# Minibinder substitutions against a Caenorhabditis elegans DUF19 domain-containing protein

The target is a DUF19 domain-containing protein from Caenorhabditis elegans.

Target sequence: MCRHLAVFIPILMFLTATCEDSDCTKGPEPTKCLEVLKQIAINSKEFDISNKTSAKTVIENCEKFNHCHHTLDCLTEEKFVYVVNVTFMFCDYVQFFSGPFVPCQTTIEAKVSECNKNWNPFPKETPDQEKMAEVRKTACDNFFGKDNCMQKEITEICGAEMWNGFRKILLALNTALGACKFQDH

Starting binder sequence: SIEAEIAKFLLEPFAEERGLDLDKMTDEELNEELKKLAKNNLLYGIYYQILYDRGDKDWKKYFR

Co-folded model of the target and the binder:
């Protein structure tokens, strides 16, 4: 595929247009979008929700990806569709928890809430399978805190709209991770 | 395999620092390296689940 932005000589563009295959991702726009996707992956390693610089970098590349992702629509294999959509979930998570949710989270943390302190919906793996099963069951039983206390606190402190955003993102992450199996109504 | 090609894509940003020769790795080796990245990394945890663990098959209802 030819790189229109990298080479401004028309003859070289024609030569590179006879490249090795007809992959629809070879144009300058799909290539740039794949690079944005790669940058989000690199940013995720150093990402810390409390580090404004790391969050800002992720958000900037997420915004770029939102503008360019349609140039990758020719990648219809199920695994690539997964990769694109997981990237959007991660972007939504970072944008929400590094932006509009921050005042809400700050207030909840300042109250030293027992609910927030104990909230752990995605516990880290342990080597002990029996303990891991018990830990995971407890996390799923209390996915939004004991007796849904996260719902109560977020709604009371920040309003129902903030709760709905929080709930939507956490349930999307749960589904993508395959962590908790909830019954639909 | 398509899983191996996607795993290579996902590992590429870290291949040099981790000493990986992606083109010489078996599918099982690619799986194990991606699994290592998935520990304590939210994005790569989700990638690993989709590629290899296949947890909740109903994941498509949450995508755009």
């Amino acid at each position: 595929m030819c790189r229109h932005l990298a080479v401004f000589i028309p003859i070289l563009m024609f030569l590179t247009a006879t490249c090795e295959d007809s992959d629809c991702t070879k144009g300058p726009e799909p290539t740039k979008c794949l690079e944005v996707l790669k940058q989000i992956a690199i940013n995720s390693k150093e990402f810390d929700i409390s580090n404004k610089t790391s969050a800002k970098t992720v958000i900037e590349n997420c915004e770029k990806f939102n503008h360019c992702h349609h140039t990758l629509d020719c990648l219809t294999e199920e695994k690539f569709v997964y990769v694109v959509n997981v990237t959007f979930m991660f972007c939504d998570y970072v944008q929400f928890f590094s932006g509009p949710f921050v005042p809400c989270q700050t207030t909840i943390e300042a109250k030293v809430s027992e609910c927030n302190k104990n909230w752990n919906p995605f516990p880290k793996e342990t080597p002990d399978q029996e303990k891991m099963a018990e830990v995971r069951k407890t996390a799923c039983d209390n996915f939004f805190g004991k007796d849904n206390c996260m719902q109560k606190e977020i709604t009371e402190i920040c309003g129902a709209e903030m709760w709905n955003g929080f709930r939507k993102i956490l349930l999307a992450l749960n589904t993508a991770l395959g962590a908790c199996k909830f019954q639909d109504h | 395999s398509i899983e191996a090609e996607i795993a290579k894509f996902l590992l590429e940003p870290f291949a040099e620092e981790r000493g990986l020769d992606l083109d010489k790795m078996t599918d099982e080796e690619l799986n194990e390296e991606l699994k290592k990245l998935a520990k304590n990394n939210l994005l790569y945890g989700i990638y690993y689940q989709i590629l290899y663990d296949r947890g909740d098959k109903d994941w498509k209802k949450y995508f755009r």

All structures and binding effects here are computed, and none has been tested by experiment.

## Variant 1

R54Y is predicted to bind more tightly than the starting design and becomes the baseline. Neither side chain at this binder loop position keeps a hold on the target. Elsewhere, binder Ile2 gains target Glu77 and binder Trp59 leaves target Glu78, but these changes do not clearly explain the gain.

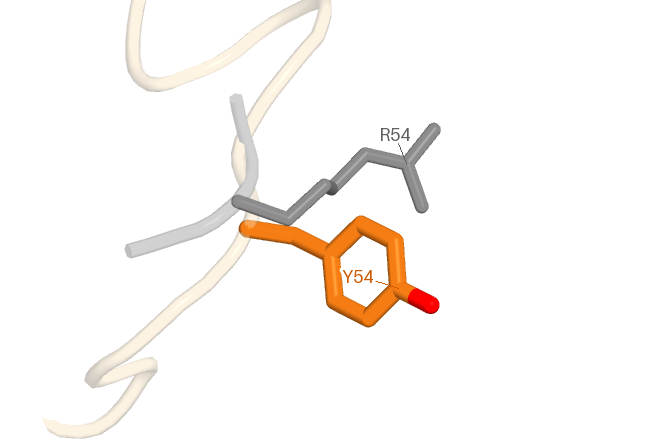
R54Y, with no target residue near enough to draw; close-ups show old side chains gray, new ones orange and target residues blue. The close-ups each come from a single predicted structure, whose polar contacts are dashed; only those that persist from model to model count as bonds in the text.

## Variant 2

W59F is predicted to be neutral, so the baseline stays. Trp59, in the binder's fourth helix, lies against target Tyr82, Val86 and Ala176, whereas the smaller phenylalanine finds no lasting partner. Those contacts appear dispensable in this setting.

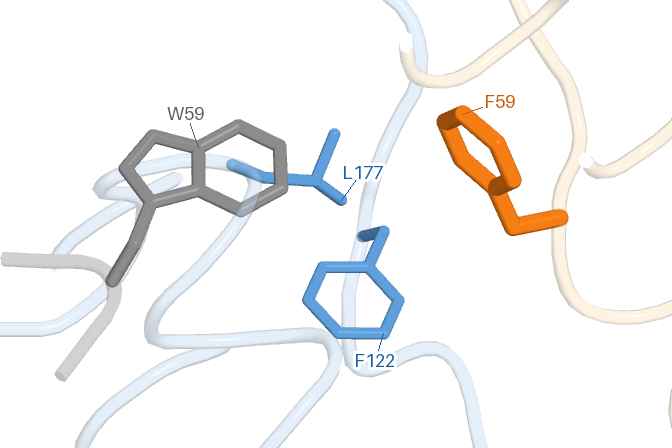
W59F with target Phe122 and Leu177, the old binder overlaid on the new pose.

## Variant 3

With K39F, computed binding goes down, and the baseline is kept. Lys39, in the binder's second helix, grazes target Glu125; phenylalanine instead grazes Tyr82 in a different pose. The ring apparently finds too little surface to make up for the lost charge.

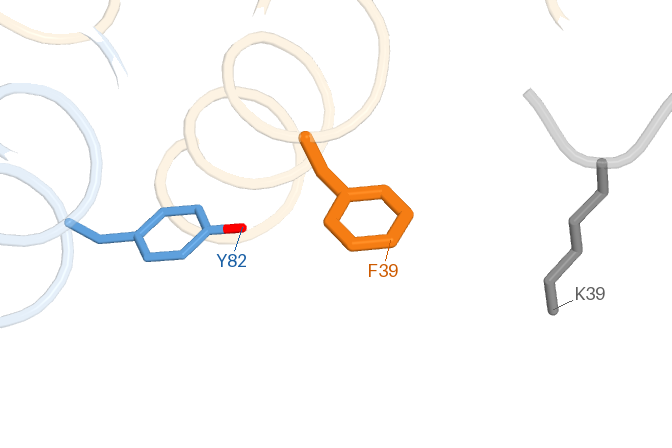
K39F with target Tyr82, the old binder overlaid on the new pose.

## Variant 4

L10F+K39E+I46E+F63E is predicted to be strongly deleterious and is dropped. The model cannot place this binder reliably. In the baseline, binder Ile46 sits among target Val86, Met89, Ala176 and Leu177, and binder Phe63 meets Asn85 and Met89. Burying a carboxylate at position 46 would plausibly be costly, though no substitution is isolated.

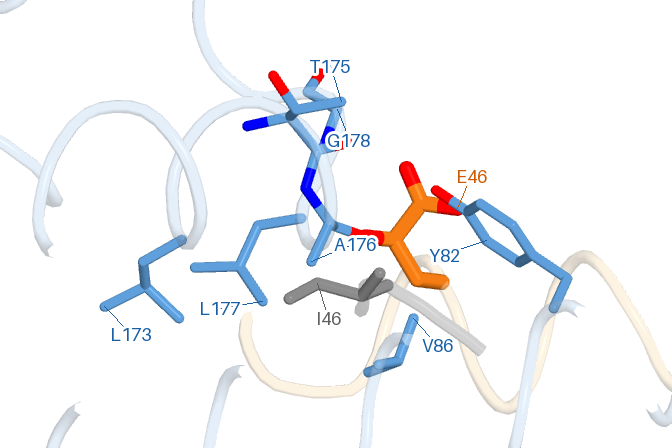
I46E with target Tyr82, Val86, Leu173 and Thr175 through Gly178.

## Variant 5

I6Y is predicted to bind much more weakly and is discarded. Ile6, in the binder's first helix, rests against target Lys79. Tyrosine leaves the binding mode uncertain, perhaps because its long ring does not fit there.

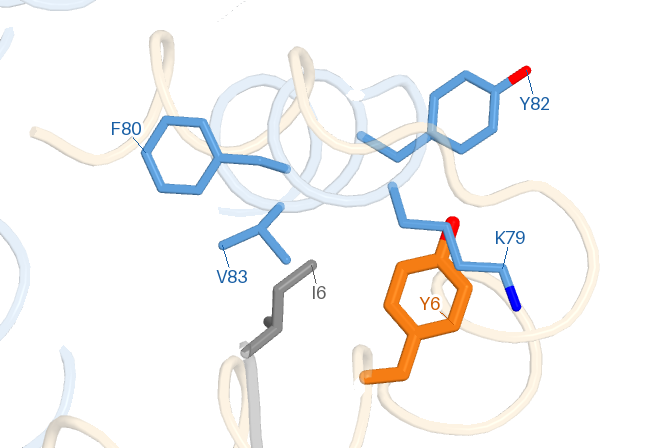
I6Y overlaid on the earlier pose, with target Lys79, Phe80, Tyr82 and Val83.

## Variant 6

Computed binding goes up with E17D, which joins R54Y in the baseline. Glu17, in a binder loop, forms a salt bridge with target Lys45 that the shorter aspartate does not maintain. That loss does not explain an improvement, but it suggests the bridge is optional.

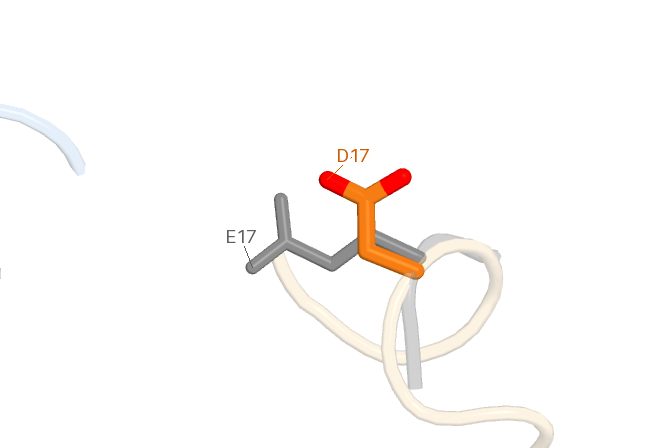
E17D, the old binder overlaid on the new pose, with no target residue near enough to draw.

## Variant 7

E12L sends computed binding sharply down and is not kept. Glu12, in the binder's first helix, just reaches target Lys38, while leucine has no stable partner. Binder Ile50 also loses target Val83. An acid probably suits the neighboring lysine better than a hydrocarbon does.

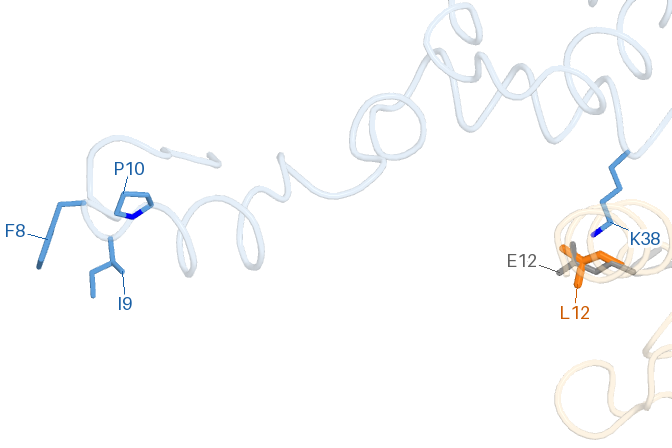
E12L with target Phe8, Ile9, Pro10 and Lys38.

## Variant 8

D56E+F63Y is predicted to bind far more weakly, leaving the baseline unchanged. In that baseline, binder Phe63 occupies a different site than before, among target Tyr93, Phe97, Trp119, Leu170 and Leu173. The pose shifts, and tyrosine lies against Asn85, Phe88 and Met89; its hydroxyl may suit the hydrophobic site poorly. Binder position 56 also loses its light contact with target Glu125, so either substitution could contribute.

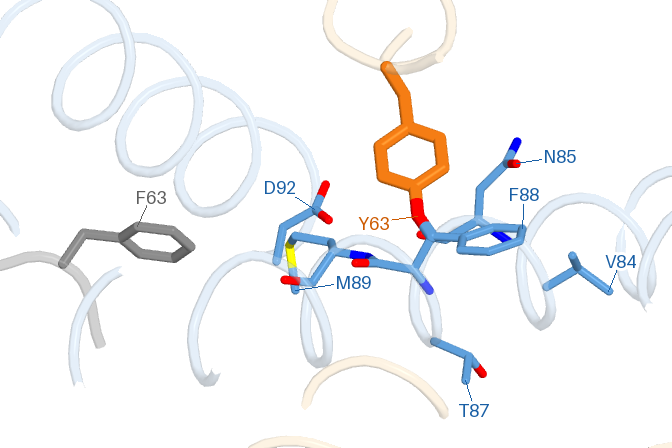
F63Y with target Asn85, Phe88, Met89 and neighbors, the old binder overlaid on the new pose.

## Variant 9

N41A is predicted to be highly deleterious and is set aside. Asn41, in the loop before the binder's third helix, hydrogen-bonds to target Ser44, including its backbone. Alanine cannot make those side-chain bonds, and no dependable complex emerges, suggesting that the amide helps position the binder.

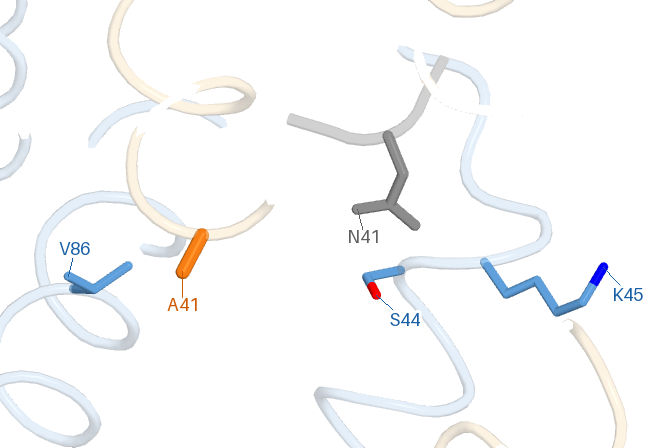
N41A overlaid on the earlier pose, with target Ser44, Lys45 and Val86.

## Variant 10

For F9L+F63Y, computed binding falls steeply, and the baseline stands. Phe9, in the binder's first helix, covers target Leu34 and Leu37; leucine only brushes Phe80. The pose shifts, and binder Tyr63 again misses the hydrophobic site, skimming target Asn85 and Met89. This casts suspicion on F63Y, although it is not tested alone.

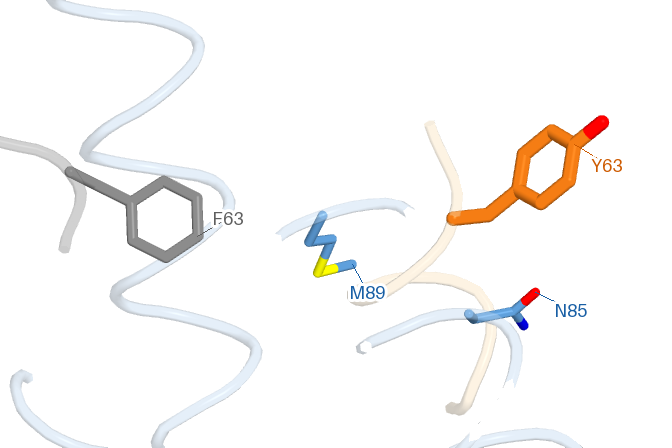
F63Y with target Asn85 and Met89, the old binder overlaid on the new pose.

## Variant 11

Y54R+W59F is predicted to be beneficial and becomes the baseline, retaining Asp17. The restored binder Arg54 stays clear of the target, and Phe59 meets target Phe122 and Leu177, as tryptophan does in the preceding baseline. Binder Lys57 gains a salt bridge with target Glu125, which may help, though it also approaches the like-charged Arg136. Given variants 1 and 2, the effects of these substitutions seem to depend on context.

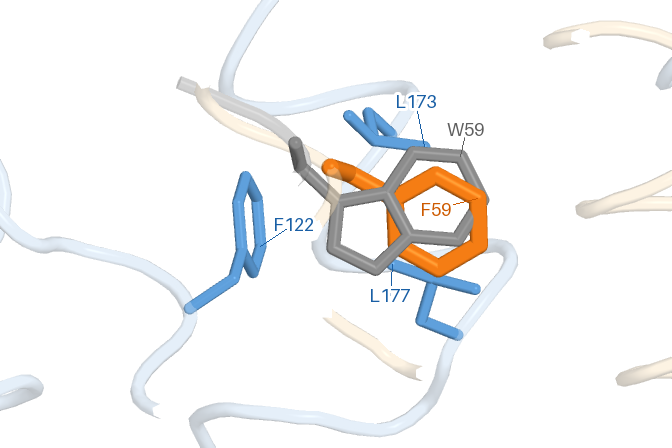
W59F with target Phe122, Leu173 and Leu177.

## Variant 12

D17E+I46L+L51V+D58E is predicted to bind more tightly and is adopted as the baseline. Binder Glu17 recovers its salt bridge with target Lys45. In the binder's third helix, Leu46 keeps target Val86 and Leu173 and exchanges Met89 for Ala176 and Leu177, while Val51 preserves a backbone hydrogen bond to Lys79. Binder position 58 moves from target Lys124 to the edge of Thr175.

The pose shifts, bringing binder Ile2 against target Lys79 and binder Ile6 against Phe80. A better hydrophobic fit is plausible, but the credit cannot be divided among the substitutions.

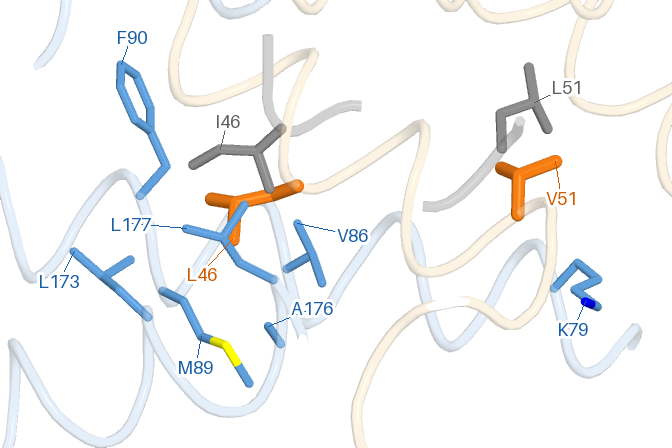
I46L and L51V with target Lys79, Val86, Met89, Phe90, Leu173, Ala176 and Leu177.

## Variant 13

E12T+G45E+I50L+Y62F lowers computed binding greatly and is not carried forward. Binder Thr12 gives up the salt bridge to target Lys38, and Glu45 puts a charge against hydrophobic Leu177. Binder Leu50 loses target Val83 and the backbone bond to Lys79, while Phe62 lets go of Met89 and Ala172. With the pose also shifting, any of these could matter.

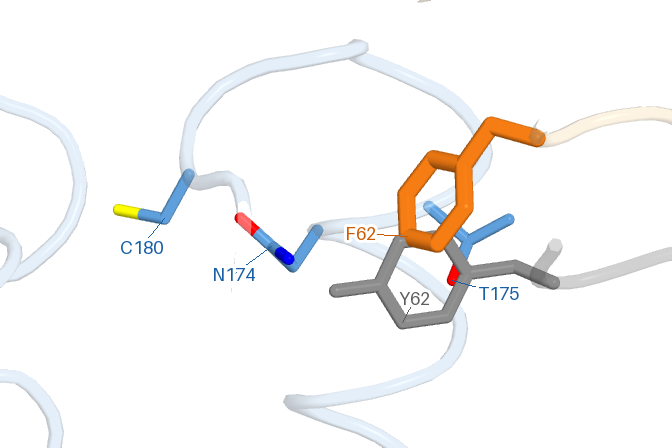
Y62F with target Asn174, Thr175 and Cys180, the old binder overlaid on the new pose.

## Variant 14

Y44M is predicted to weaken binding severely, so the baseline holds. Tyr44, in the binder's third helix, lies over target Ala41. With methionine the binder has no reliable placement, suggesting that a flexible chain cannot replace the broad, rigid ring.

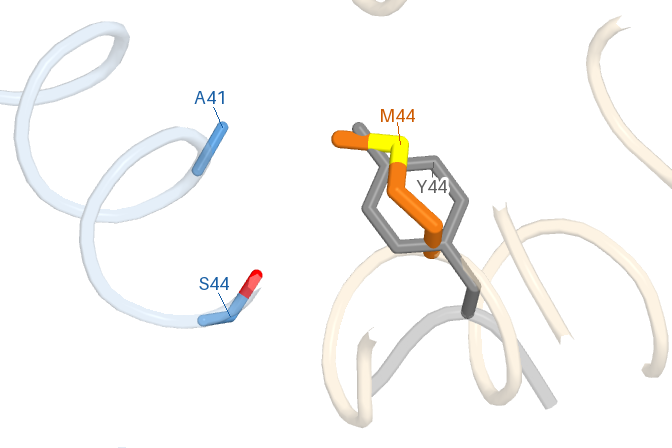
Y44M with target Ala41 and Ser44.

## Variant 15

Computed binding drops substantially with I6L+L10V+F14M+E58K, which is rejected. Binder Leu6 retains target Lys79 and Phe80, and Val10 retains Val83. However, binder Met14 only grazes target Ala41 and Ile42, where phenylalanine leans firmly on Ile42 and Lys45. Binder Lys58 leaves target Thr175, and the salt bridge from binder Lys60 to target Glu78 disappears. Losing the ring is one possible cause among several.

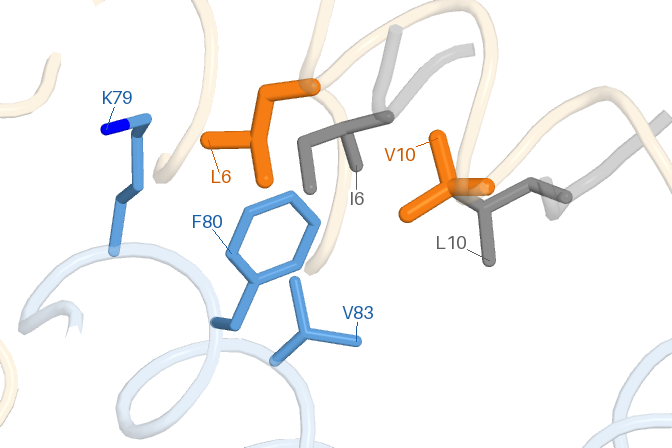
I6L and L10V with target Lys79, Phe80 and Val83.

## Variant 16

L46V+Y52L is predicted to bind much more weakly and is not retained. The model gives no trustworthy arrangement to inspect. Valine may be too short to fill binder Leu46's site between target Val86, Leu173, Ala176 and Leu177. Binder Tyr52 only brushes target Lys79, but it could support the binder's own fold.

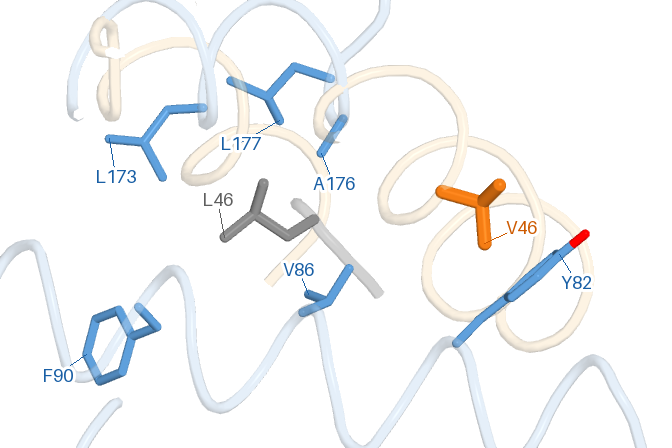
L46V overlaid on the earlier pose, with target Val86, Leu173, Ala176, Leu177 and neighbors.

## Variant 17

L42G+Q49L is predicted to be strongly deleterious, and the baseline remains. In the binder's third helix, Leu42 nestles against target Phe90 and Tyr93, and Gln49 against Leu177. The variant's docking is unresolved. Glycine removes a hydrophobic side chain and may loosen the helix, though Q49L could share responsibility.

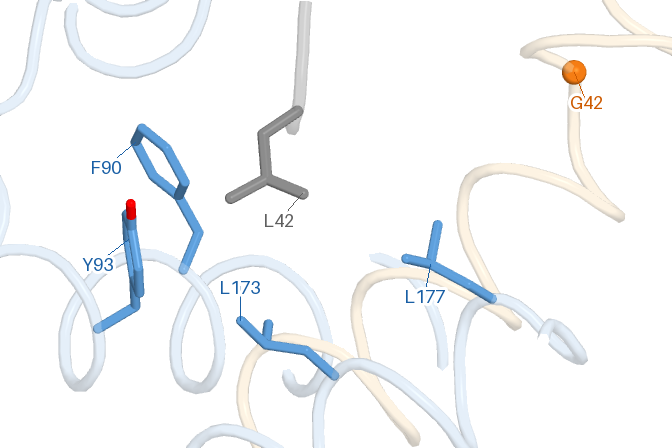
L42G overlaid on the earlier pose, with target Phe90, Tyr93, Leu173 and Leu177.

## What the target wants from a binder

The best design is variant 12, which differs from the start by I46L+L51V+D58E+W59F. It is predicted to bind far more tightly, with a confidently modeled interface.

Final binder sequence: SIEAEIAKFLLEPFAEERGLDLDKMTDEELNEELKKLAKNNLLYGLYYQIVYDRGDKEFKKYFR

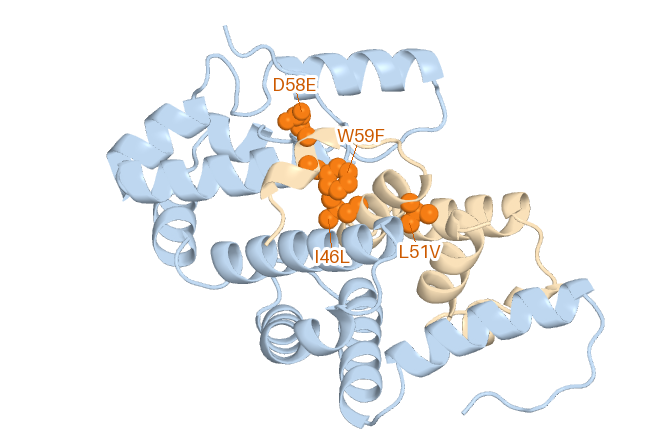
The final complex, with the target pale blue, the binder pale orange and side chains that differ from the start as orange spheres.

The predictions favor a hydrophobic third helix at the center of the interface. Binder Leu42 and Leu43 cover target Phe90, Leu46 fits between Val86 and Leu177, and Tyr47 and Ile50 cover Val83 and Val86, with Tyr47 also hydrogen-bonding to Thr87. Single substitutions support keeping an amide at binder position 41 for target Ser44, a ring at 44 over Ala41, a compact aliphatic residue at 6 beside Lys79, and an acid at 12 near Lys38.

Aromatics line the flanks. Binder Phe9 meets target Leu34 and Leu37, and Phe14 meets Ile42. Binder Phe59, Tyr62 and Phe63 spread over target Tyr82, Asn85, Met89 and Thr175, although this end's placement varies between models. At the rim, binder Glu3 and Asp53 pair with target Lys79, Lys60 with Glu78, and Arg64 with Asp92. The bridge from binder Glu17 to target Lys45 appears optional.

The predictions argue against tyrosine at binder position 6 and phenylalanine at 39. More tentatively, since the evidence comes from combined substitutions, they disfavor acids at 45 or 46, smaller side chains at 9, 42 or 46, methionine at 14 and tyrosine at 63.